Antibody mutations against alanine racemase: a walk along one interface

Our target was alanine racemase from Hyphomicrobiales, an enzyme family that interconverts L-alanine and D-alanine, the latter a building block of the bacterial cell wall. The chain we used may be only one domain of it.

Target sequence: MEQVVSLEVAVVQTRTLPARTKVGYSGVHVTEGVTRLATIAAGYADGLPRALSGRGAVYYRGIRLPIVGRVSMDSITIDVSALPEDALSLGNLVEVIGPHQSLEDIARDAGTISYEILTGLGHRYYRHYR

The binder was an antibody Fv, with a heavy chain (HC) and a light chain (LC), each numbered sequentially from its first residue.

Starting design, the first current lead: VH: QVQLQQSGAELVKPGASVKLSCKASGYSITSSSMYWVKQRPGQGLEWIGEIDPYFDYTNFNEKFKSKATLTVDKSSSTAYMQLSSLTSEDSAVYYCTRQTDKTYWGQGTLVTVSA VL: DIQMTQSPASLSVSVGETVTITCRASENIYNVLAWYQQKQGKSPQLLVYAASKLADGVPSRFSGSGSGTQYSLKINSLQSEDFGSYYCQHFFKDRLTFGGGTKLEIK

In silico complex, binder last:
Amino acid sequence: MEQVVSLEVAVVQTRTLPARTKVGYSGVHVTEGVTRLATIAAGYADGLPRALSGRGAVYYRGIRLPIVGRVSMDSITIDVSALPEDALSLGNLVEVIGPHQSLEDIARDAGTISYEILTGLGHRYYRHYR
Amino acid sequence: QVQLQQSGAELVKPGASVKLSCKASGYSITSSSMYWVKQRPGQGLEWIGEIDPYFDYTNFNEKFKSKATLTVDKSSSTAYMQLSSLTSEDSAVYYCTRQTDKTYWGQGTLVTVSA
Amino acid sequence: DIQMTQSPASLSVSVGETVTITCRASENIYNVLAWYQQKQGKSPQLLVYAASKLADGVPSRFSGSGSGTQYSLKINSLQSEDFGSYYCQHFFKDRLTFGGGTKLEIK
Repeated sequence: MEQVVSLEVAVVQTRTLPARTKVGYSGVHVTEGVTRLATIAAGYADGLPRALSGRGAVYYRGIRLPIVGRVSMDSITIDVSALPEDALSLGNLVEVIGPHQSLEDIARDAGTISYEILTGLGHRYYRHYR
Repeated sequence: QVQLQQSGAELVKPGASVKLSCKASGYSITSSSMYWVKQRPGQGLEWIGEIDPYFDYTNFNEKFKSKATLTVDKSSSTAYMQLSSLTSEDSAVYYCTRQTDKTYWGQGTLVTVSA
Repeated sequence: DIQMTQSPASLSVSVGETVTITCRASENIYNVLAWYQQKQGKSPQLLVYAASKLADGVPSRFSGSGSGTQYSLKINSLQSEDFGSYYCQHFFKDRLTFGGGTKLEIK
């Protein structure tokens, strides 16, 4: 029986920012145009490496949503401009690990191996047998 | 102005099916999910399920997975909920609701299941 | 699923009193919680969203508070139009879950 790992994280804030707005932890990302953003309730204290800052993504119903700025201790900011307006709201789940992004994909974006990601997450993920 | 207009009251027999409608106006029905909620007389509110017509995605309260079917007709901007194999436990007011940064509710549809 | 426990189930109070209704979640819901008022025969009306933000047109005698797993709705100086049913609702992890409700009745 093969174990399949999944992790979904909730949206806890959404906002729309004008162009040329500093975004994320320490303000390292600057928007180019009008940008729709969401904050998800996970960060490096939850086992998601800081190395994902500006490099990683999450998925919503198959759409890639890039991480913007730095990964904070308990939150991550994502660019949701690829979604229809109002498609994503507070409490919706985004896929961190699942059908569209494997544990290996996250490890690659973080510059590490899948085992390190998995052990860092502890008990925050679902295991499925198939 | 955003509005959710629901179909009129239904009187139906046990074992039958009923299809309730929720017409959206003032926004694009594909811009967000539509939620359906049940309220039995004198009882609380109970979530049935969600449909996102942009992603062709549905998500149900497990209690209602075999009871309710959700669809959207994008051309008429109308969401539908079909309730099957009706029993007296299905007698309730049914609401459609849009829950974004602003919340809108339909006026409710009373379904009465009576022999 | 996240369980919501709303209390009390009913209250009998007089106009002018202050009322607190509580809602407890089985896990942290990160302030993704709303409060609704429902008058008999009407659809629910939003009072508070994001745990503490008042919806447009809602009188300032209503306030929401809380974080983590504990949330409250407070009604100061009850008015005659405030009687009805109240529900907490979380919208977290793609689940739309209601508390059991609180019926607020005139004493």

Every structure and every outcome in this talk was computed; nothing was tested at the bench, so whether any of these designs binds is unknown.

The site combined strands and loops on the target. Strand residues included A10, V12, Y60, I63, G91, N92 and L93; loop residues included A41, R61, P84, D86, A87 and L90. Much of it was greasy, with two charged landmarks, the basic R61 and the acidic D86. In the starting model the heavy chain covered both landmarks, while the light chain lay along target residues 90 to 93 and reached A10, V12 and A41.

The first mutant carried HC F55→D + LC F91→Y. It was predicted to impair binding by a large margin, so the lead stayed put. In the lead, HC F55 sat against target Y60, R61 and I63, and LC F91 against target L90, G91 and N92. Neither replacement was placed reliably. Aspartate could in principle attract R61, but it gave up a large greasy surface, which may have cost more.

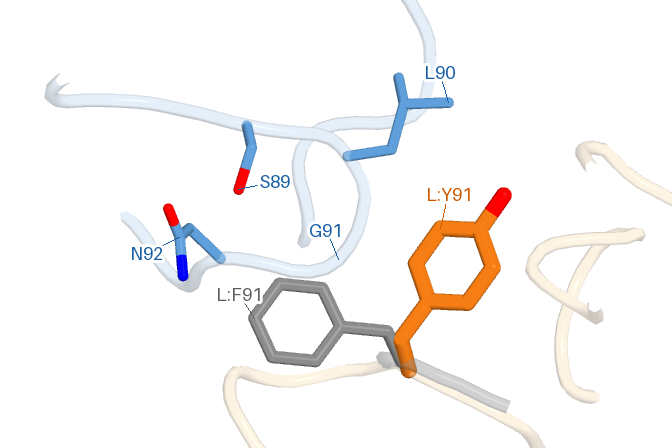
LC F91→Y laid onto the earlier design's pose, near target S89, L90, G91 and N92; the old side chain is gray, the new one orange and the target's residues blue. Each close-up shows one of several predicted models, with close polar atoms joined by dashes; the discussion ignores those that don't recur across predictions.

Next came HC D52→Y + HC F55→Y, both in the second heavy-chain loop. Again a large predicted loss, and neither mutation was kept. HC D52 had made a salt bridge with target R61, beside F55 on its greasy patch. The new tyrosines had no dependable position. Tyrosine cannot replace aspartate's negative charge, a plausible part of the loss, though the two changes were not separated.

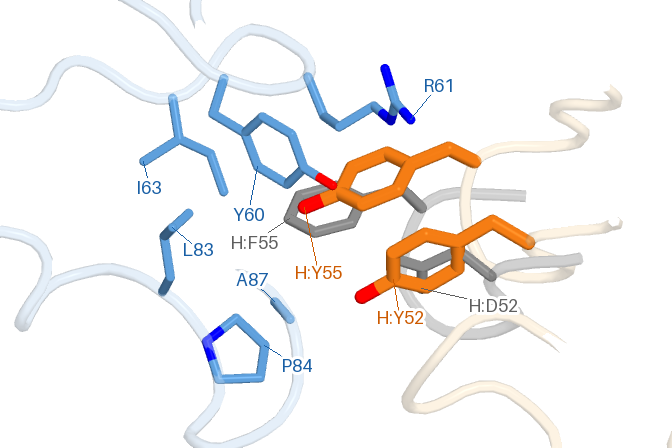
HC D52→Y and HC F55→Y, with target Y60, R61, I63, L83, P84 and A87.

The following mutant was HC Y57→R + HC D101→I. It was predicted to impair binding, and the lead was unchanged. HC Y57 had rested on target R61, and HC D101 had sat near target D86, acid beside acid. Neither new side chain was modelled with confidence. Removing D101's charge might have looked helpful, but arginine at 57 would have put a second positive charge near R61, which may have outweighed it.

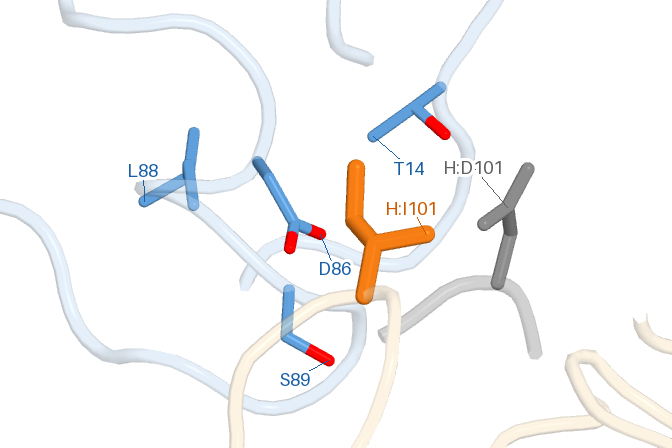
HC D101→I, with target T14, D86, L88 and S89.

On the light chain we then had F92→Y + D94→G. Binding was predicted to suffer, and both mutations were dropped. LC F92 had covered target A10. LC D94 had been busier: its backbone hydrogen-bonded to target G91, and its side chain to N92 and the backbone of L93. Glycine has no side chain to make those last two bonds, so their loss probably contributed.

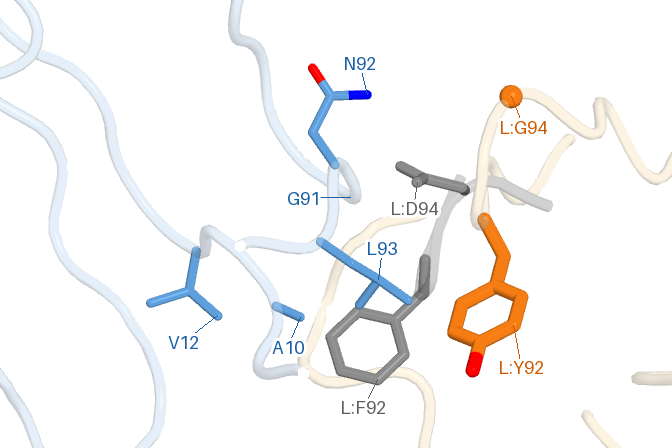
LC D94→G and LC F92→Y, with target A10, V12, G91, N92 and L93.

LC F91→Y + LC F92→Y followed. This mutant, too, was predicted to impair binding, leaving the lead as it was. The two phenylalanines had lined target L90, G91 and N92 on one side and A10 on the other, and neither tyrosine settled into a trustworthy pose. The added hydroxyls may have sat poorly against a largely nonpolar surface, but the contacts could not confirm that.

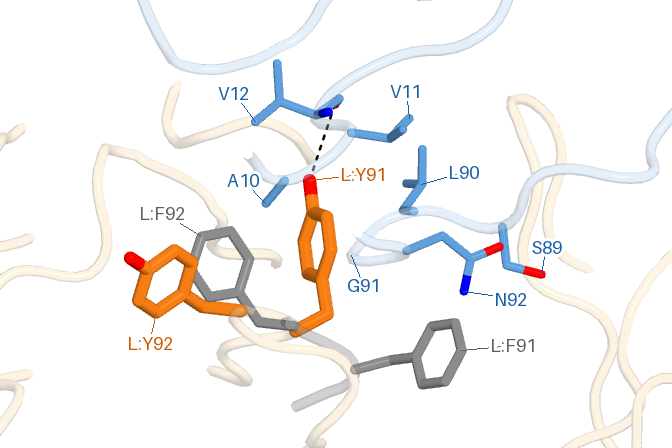
LC F91→Y and LC F92→Y, with target A10, V11, V12, S89, L90, G91 and N92.

Then a single mutation, LC F91→Q. Predicted binding was essentially unchanged, and the current lead was retained. Glutamine only grazed target S89, L90, G91 and N92, where phenylalanine had made firmer contact, and HC D52 lost its packing against R61. Because this mutation stood alone, it suggested that an aromatic ring at LC 91 was not essential.

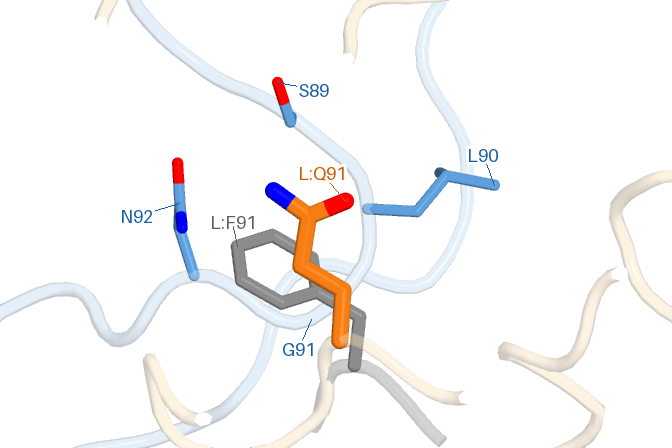
LC F91→Q, with target S89, L90, G91 and N92.

The next mutant combined HC S32→L + HC T100→V + LC F91→L. It was predicted to impair binding, and nothing was carried forward. HC S32 and T100 had both lain against target D86; their replacements, like the leucine at LC 91, were not confidently placed. Two small polar residues had become greasy ones beside an acid, a likely mismatch, although the three changes came as a package.

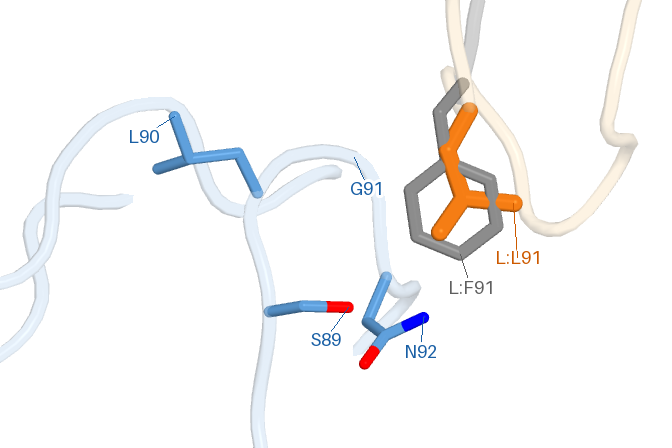
LC F91→L, with target S89, L90, G91 and N92.

HC Y57→D came by itself. The predicted loss was large, and the lead held. Tyrosine had rested on target R61; the aspartate had no reliable pose. Opposite charges alone evidently did not rescue this position, so the broad aromatic surface of tyrosine was probably what mattered.

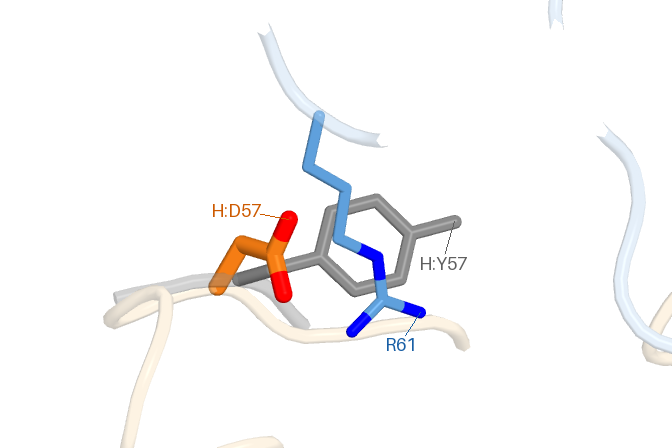
HC Y57→D laid onto the earlier design's pose, with target R61.

Back on the light chain, the mutant was Y30→M + K93→V. Here as well, a large loss was predicted, and neither mutation was adopted. LC Y30 had touched target V12 and A41, while LC K93 had lain on L93 and made a backbone-to-backbone hydrogen bond with G91. Neither new residue was placed with confidence. Valine is shorter than lysine and uncharged, which may have hurt, but the methionine could equally have been responsible.

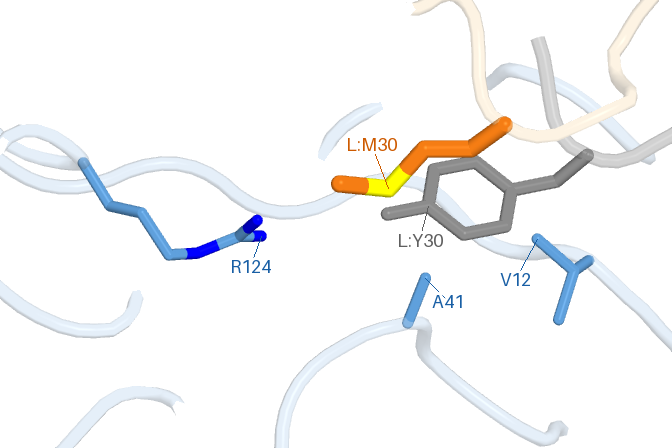
LC Y30→M, with target V12, A41 and R124.

Then HC D52→L + HC Y54→F. This pair was predicted to improve binding, and both mutations entered the current lead. The result looked odd at first, because the salt bridges from HC D52 and E50 to target R61 disappeared. L52 only brushed Y60 and A87, F54 kept its hold on P84, and HC Y57 gained a hydrogen bond to R61. Greasier side chains may simply have suited the nonpolar part of this patch, but the pair could not tell us which one helped.

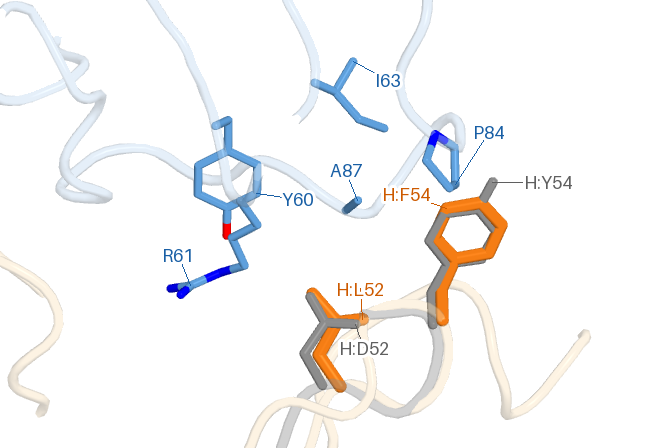
HC D52→L and HC Y54→F, with target Y60, R61, I63, P84 and A87.

Onto that new lead went LC F91→Q + F92→N + K93→F. It was predicted to impair binding badly, and the lead stayed. F91 had been against target G91, F92 against A10, and K93 against L93 with its backbone bonded to G91; none of the three replacements was modelled reliably. Since glutamine at 91 had been neutral alone in the earlier background, suspicion fell on the other two, perhaps on polar asparagine replacing a greasy ring near A10.

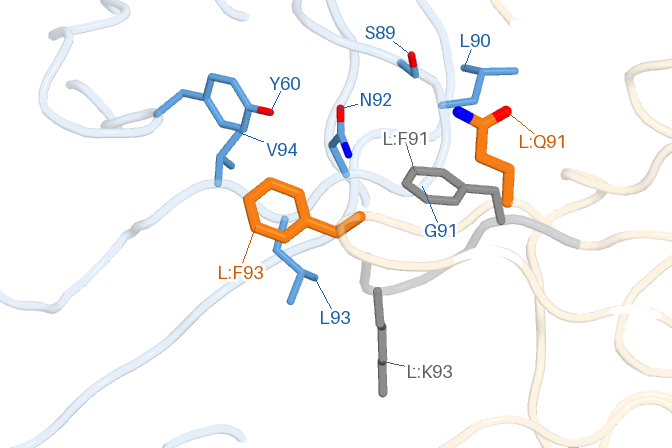
LC K93→F and LC F91→Q laid onto the earlier design's pose, with target Y60, S89, L90, G91, N92, L93 and V94.

HC F55→V was tried alone. It was predicted to improve binding and became part of the lead. Phenylalanine had covered target Y60, R61, I63 and P84; valine kept only R61 and I63. Around it, though, HC L52 now packed against A87, HC F54 reached I63 and LC F92 met G91, while LC Y30 let go of A41. A smaller greasy residue may have let its neighbors settle closer.

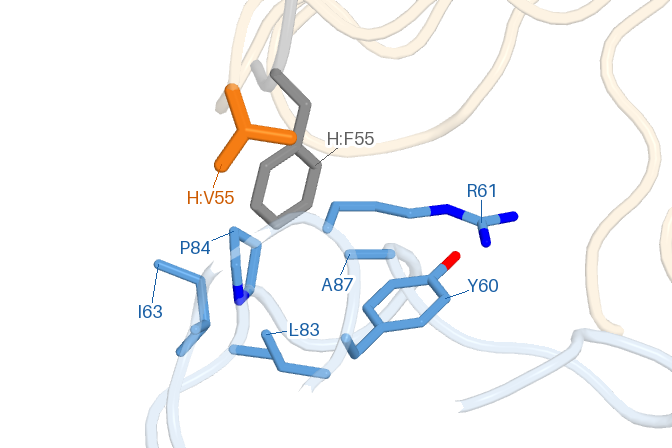
HC F55→V, with target Y60, R61, I63, L83, P84 and A87.

The same loop then received HC L52→F + HC F54→Q. A large loss was predicted, and both were discarded. Yet F52 touched more of the target than L52 had, adding R61 and P84 to A87, and the salt bridge from HC E50 to R61 returned. Q54 kept P84 but lost I63. Polar glutamine on a greasy patch is one possible culprit, but these contacts did not explain so large a drop.

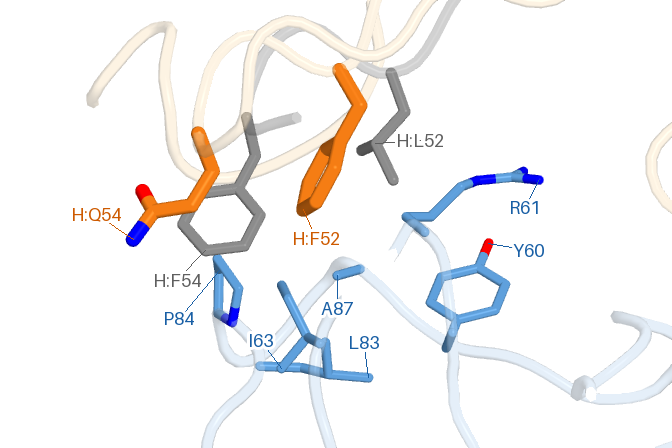
HC L52→F and HC F54→Q, with target Y60, R61, I63, L83, P84 and A87.

HC S31→D, another single mutation, left predicted binding about the same, and the lead kept its serine. The backbone-to-backbone hydrogen bond with target A87 survived, and the aspartate also leaned on P84. That bond does not depend on the side chain, which may be why the swap was tolerated.

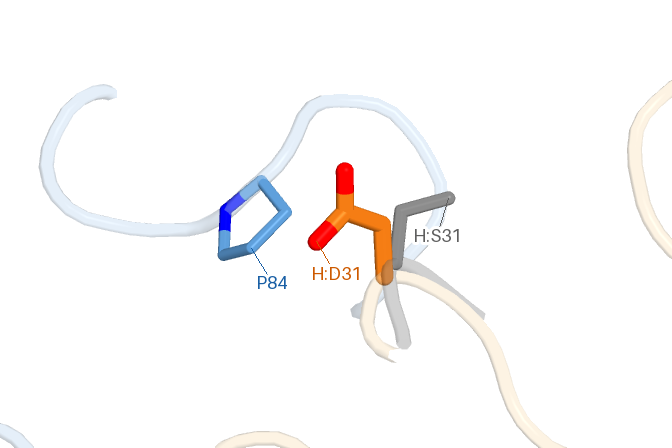
HC S31→D, with target P84.

Last came HC S28→D + LC F91→N + LC K93→R. The mutant was predicted to improve binding, and all three mutations were taken up. HC 28 had no steady contact with the target before or after. LC N91 grazed L90, G91 and N92 just as F91 had in this lead. R93 kept the contact with L93 and the backbone bond to G91, and HC S31 now met P84. Arginine preserved lysine's positive charge, which fits the retained contacts, but nothing here showed which mutation produced the gain.

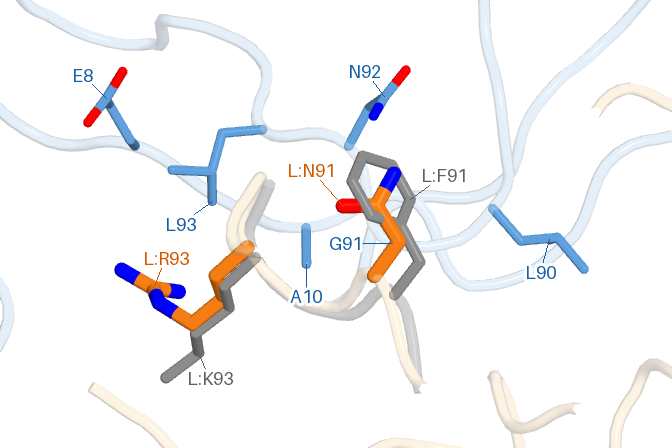
LC K93→R and LC F91→N, with target E8, A10, L90, G91, N92 and L93.

That mutant was the best overall. Relative to the start it carried HC S28→D, D52→L, Y54→F and F55→V, plus LC F91→N and K93→R. Its predicted gain over the starting design was large, with moderate confidence in the modelled interface.

Final design: VH: QVQLQQSGAELVKPGASVKLSCKASGYDITSSSMYWVKQRPGQGLEWIGEILPFVDYTNFNEKFKSKATLTVDKSSSTAYMQLSSLTSEDSAVYYCTRQTDKTYWGQGTLVTVSA VL: DIQMTQSPASLSVSVGETVTITCRASENIYNVLAWYQQKQGKSPQLLVYAASKLADGVPSRFSGSGSGTQYSLKINSLQSEDFGSYYCQHNFRDRLTFGGGTKLEIK

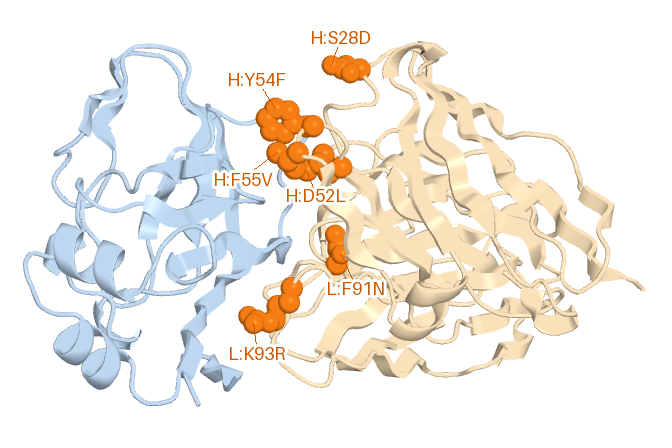
The whole final complex, target pale blue and binder pale orange, with the side chains that differ from the start as orange spheres.

So what did this target want from a binder? In the second heavy-chain loop, the predictions favored greasy side chains facing Y60, I63 and P84: leucine at 52, phenylalanine at 54 and valine at 55. The valine was supported by a single mutation; the other two arrived together. Aspartate at 55 and glutamine at 54 appeared only in losing pairs. HC 57 was best left as tyrosine over R61, since aspartate alone was costly and arginine did poorly in a pair.

Near D86, the final model kept HC R98 in a salt bridge, with small polar S32 and T100 alongside; greasy replacements there were unpromising, though never isolated. On the light chain, the predictions favored keeping Y30, F92 and D94, and a long, positively charged residue at 93, again with the doubt that comes from combined mutations. LC 91 was more forgiving, accepting glutamine alone and asparagine in the final set. The broad advice was to match the greasy patches with greasy side chains of fitting size, to keep the polar contacts around N92 and D86, and not to assume that a charge placed near R61 will pay for a lost surface.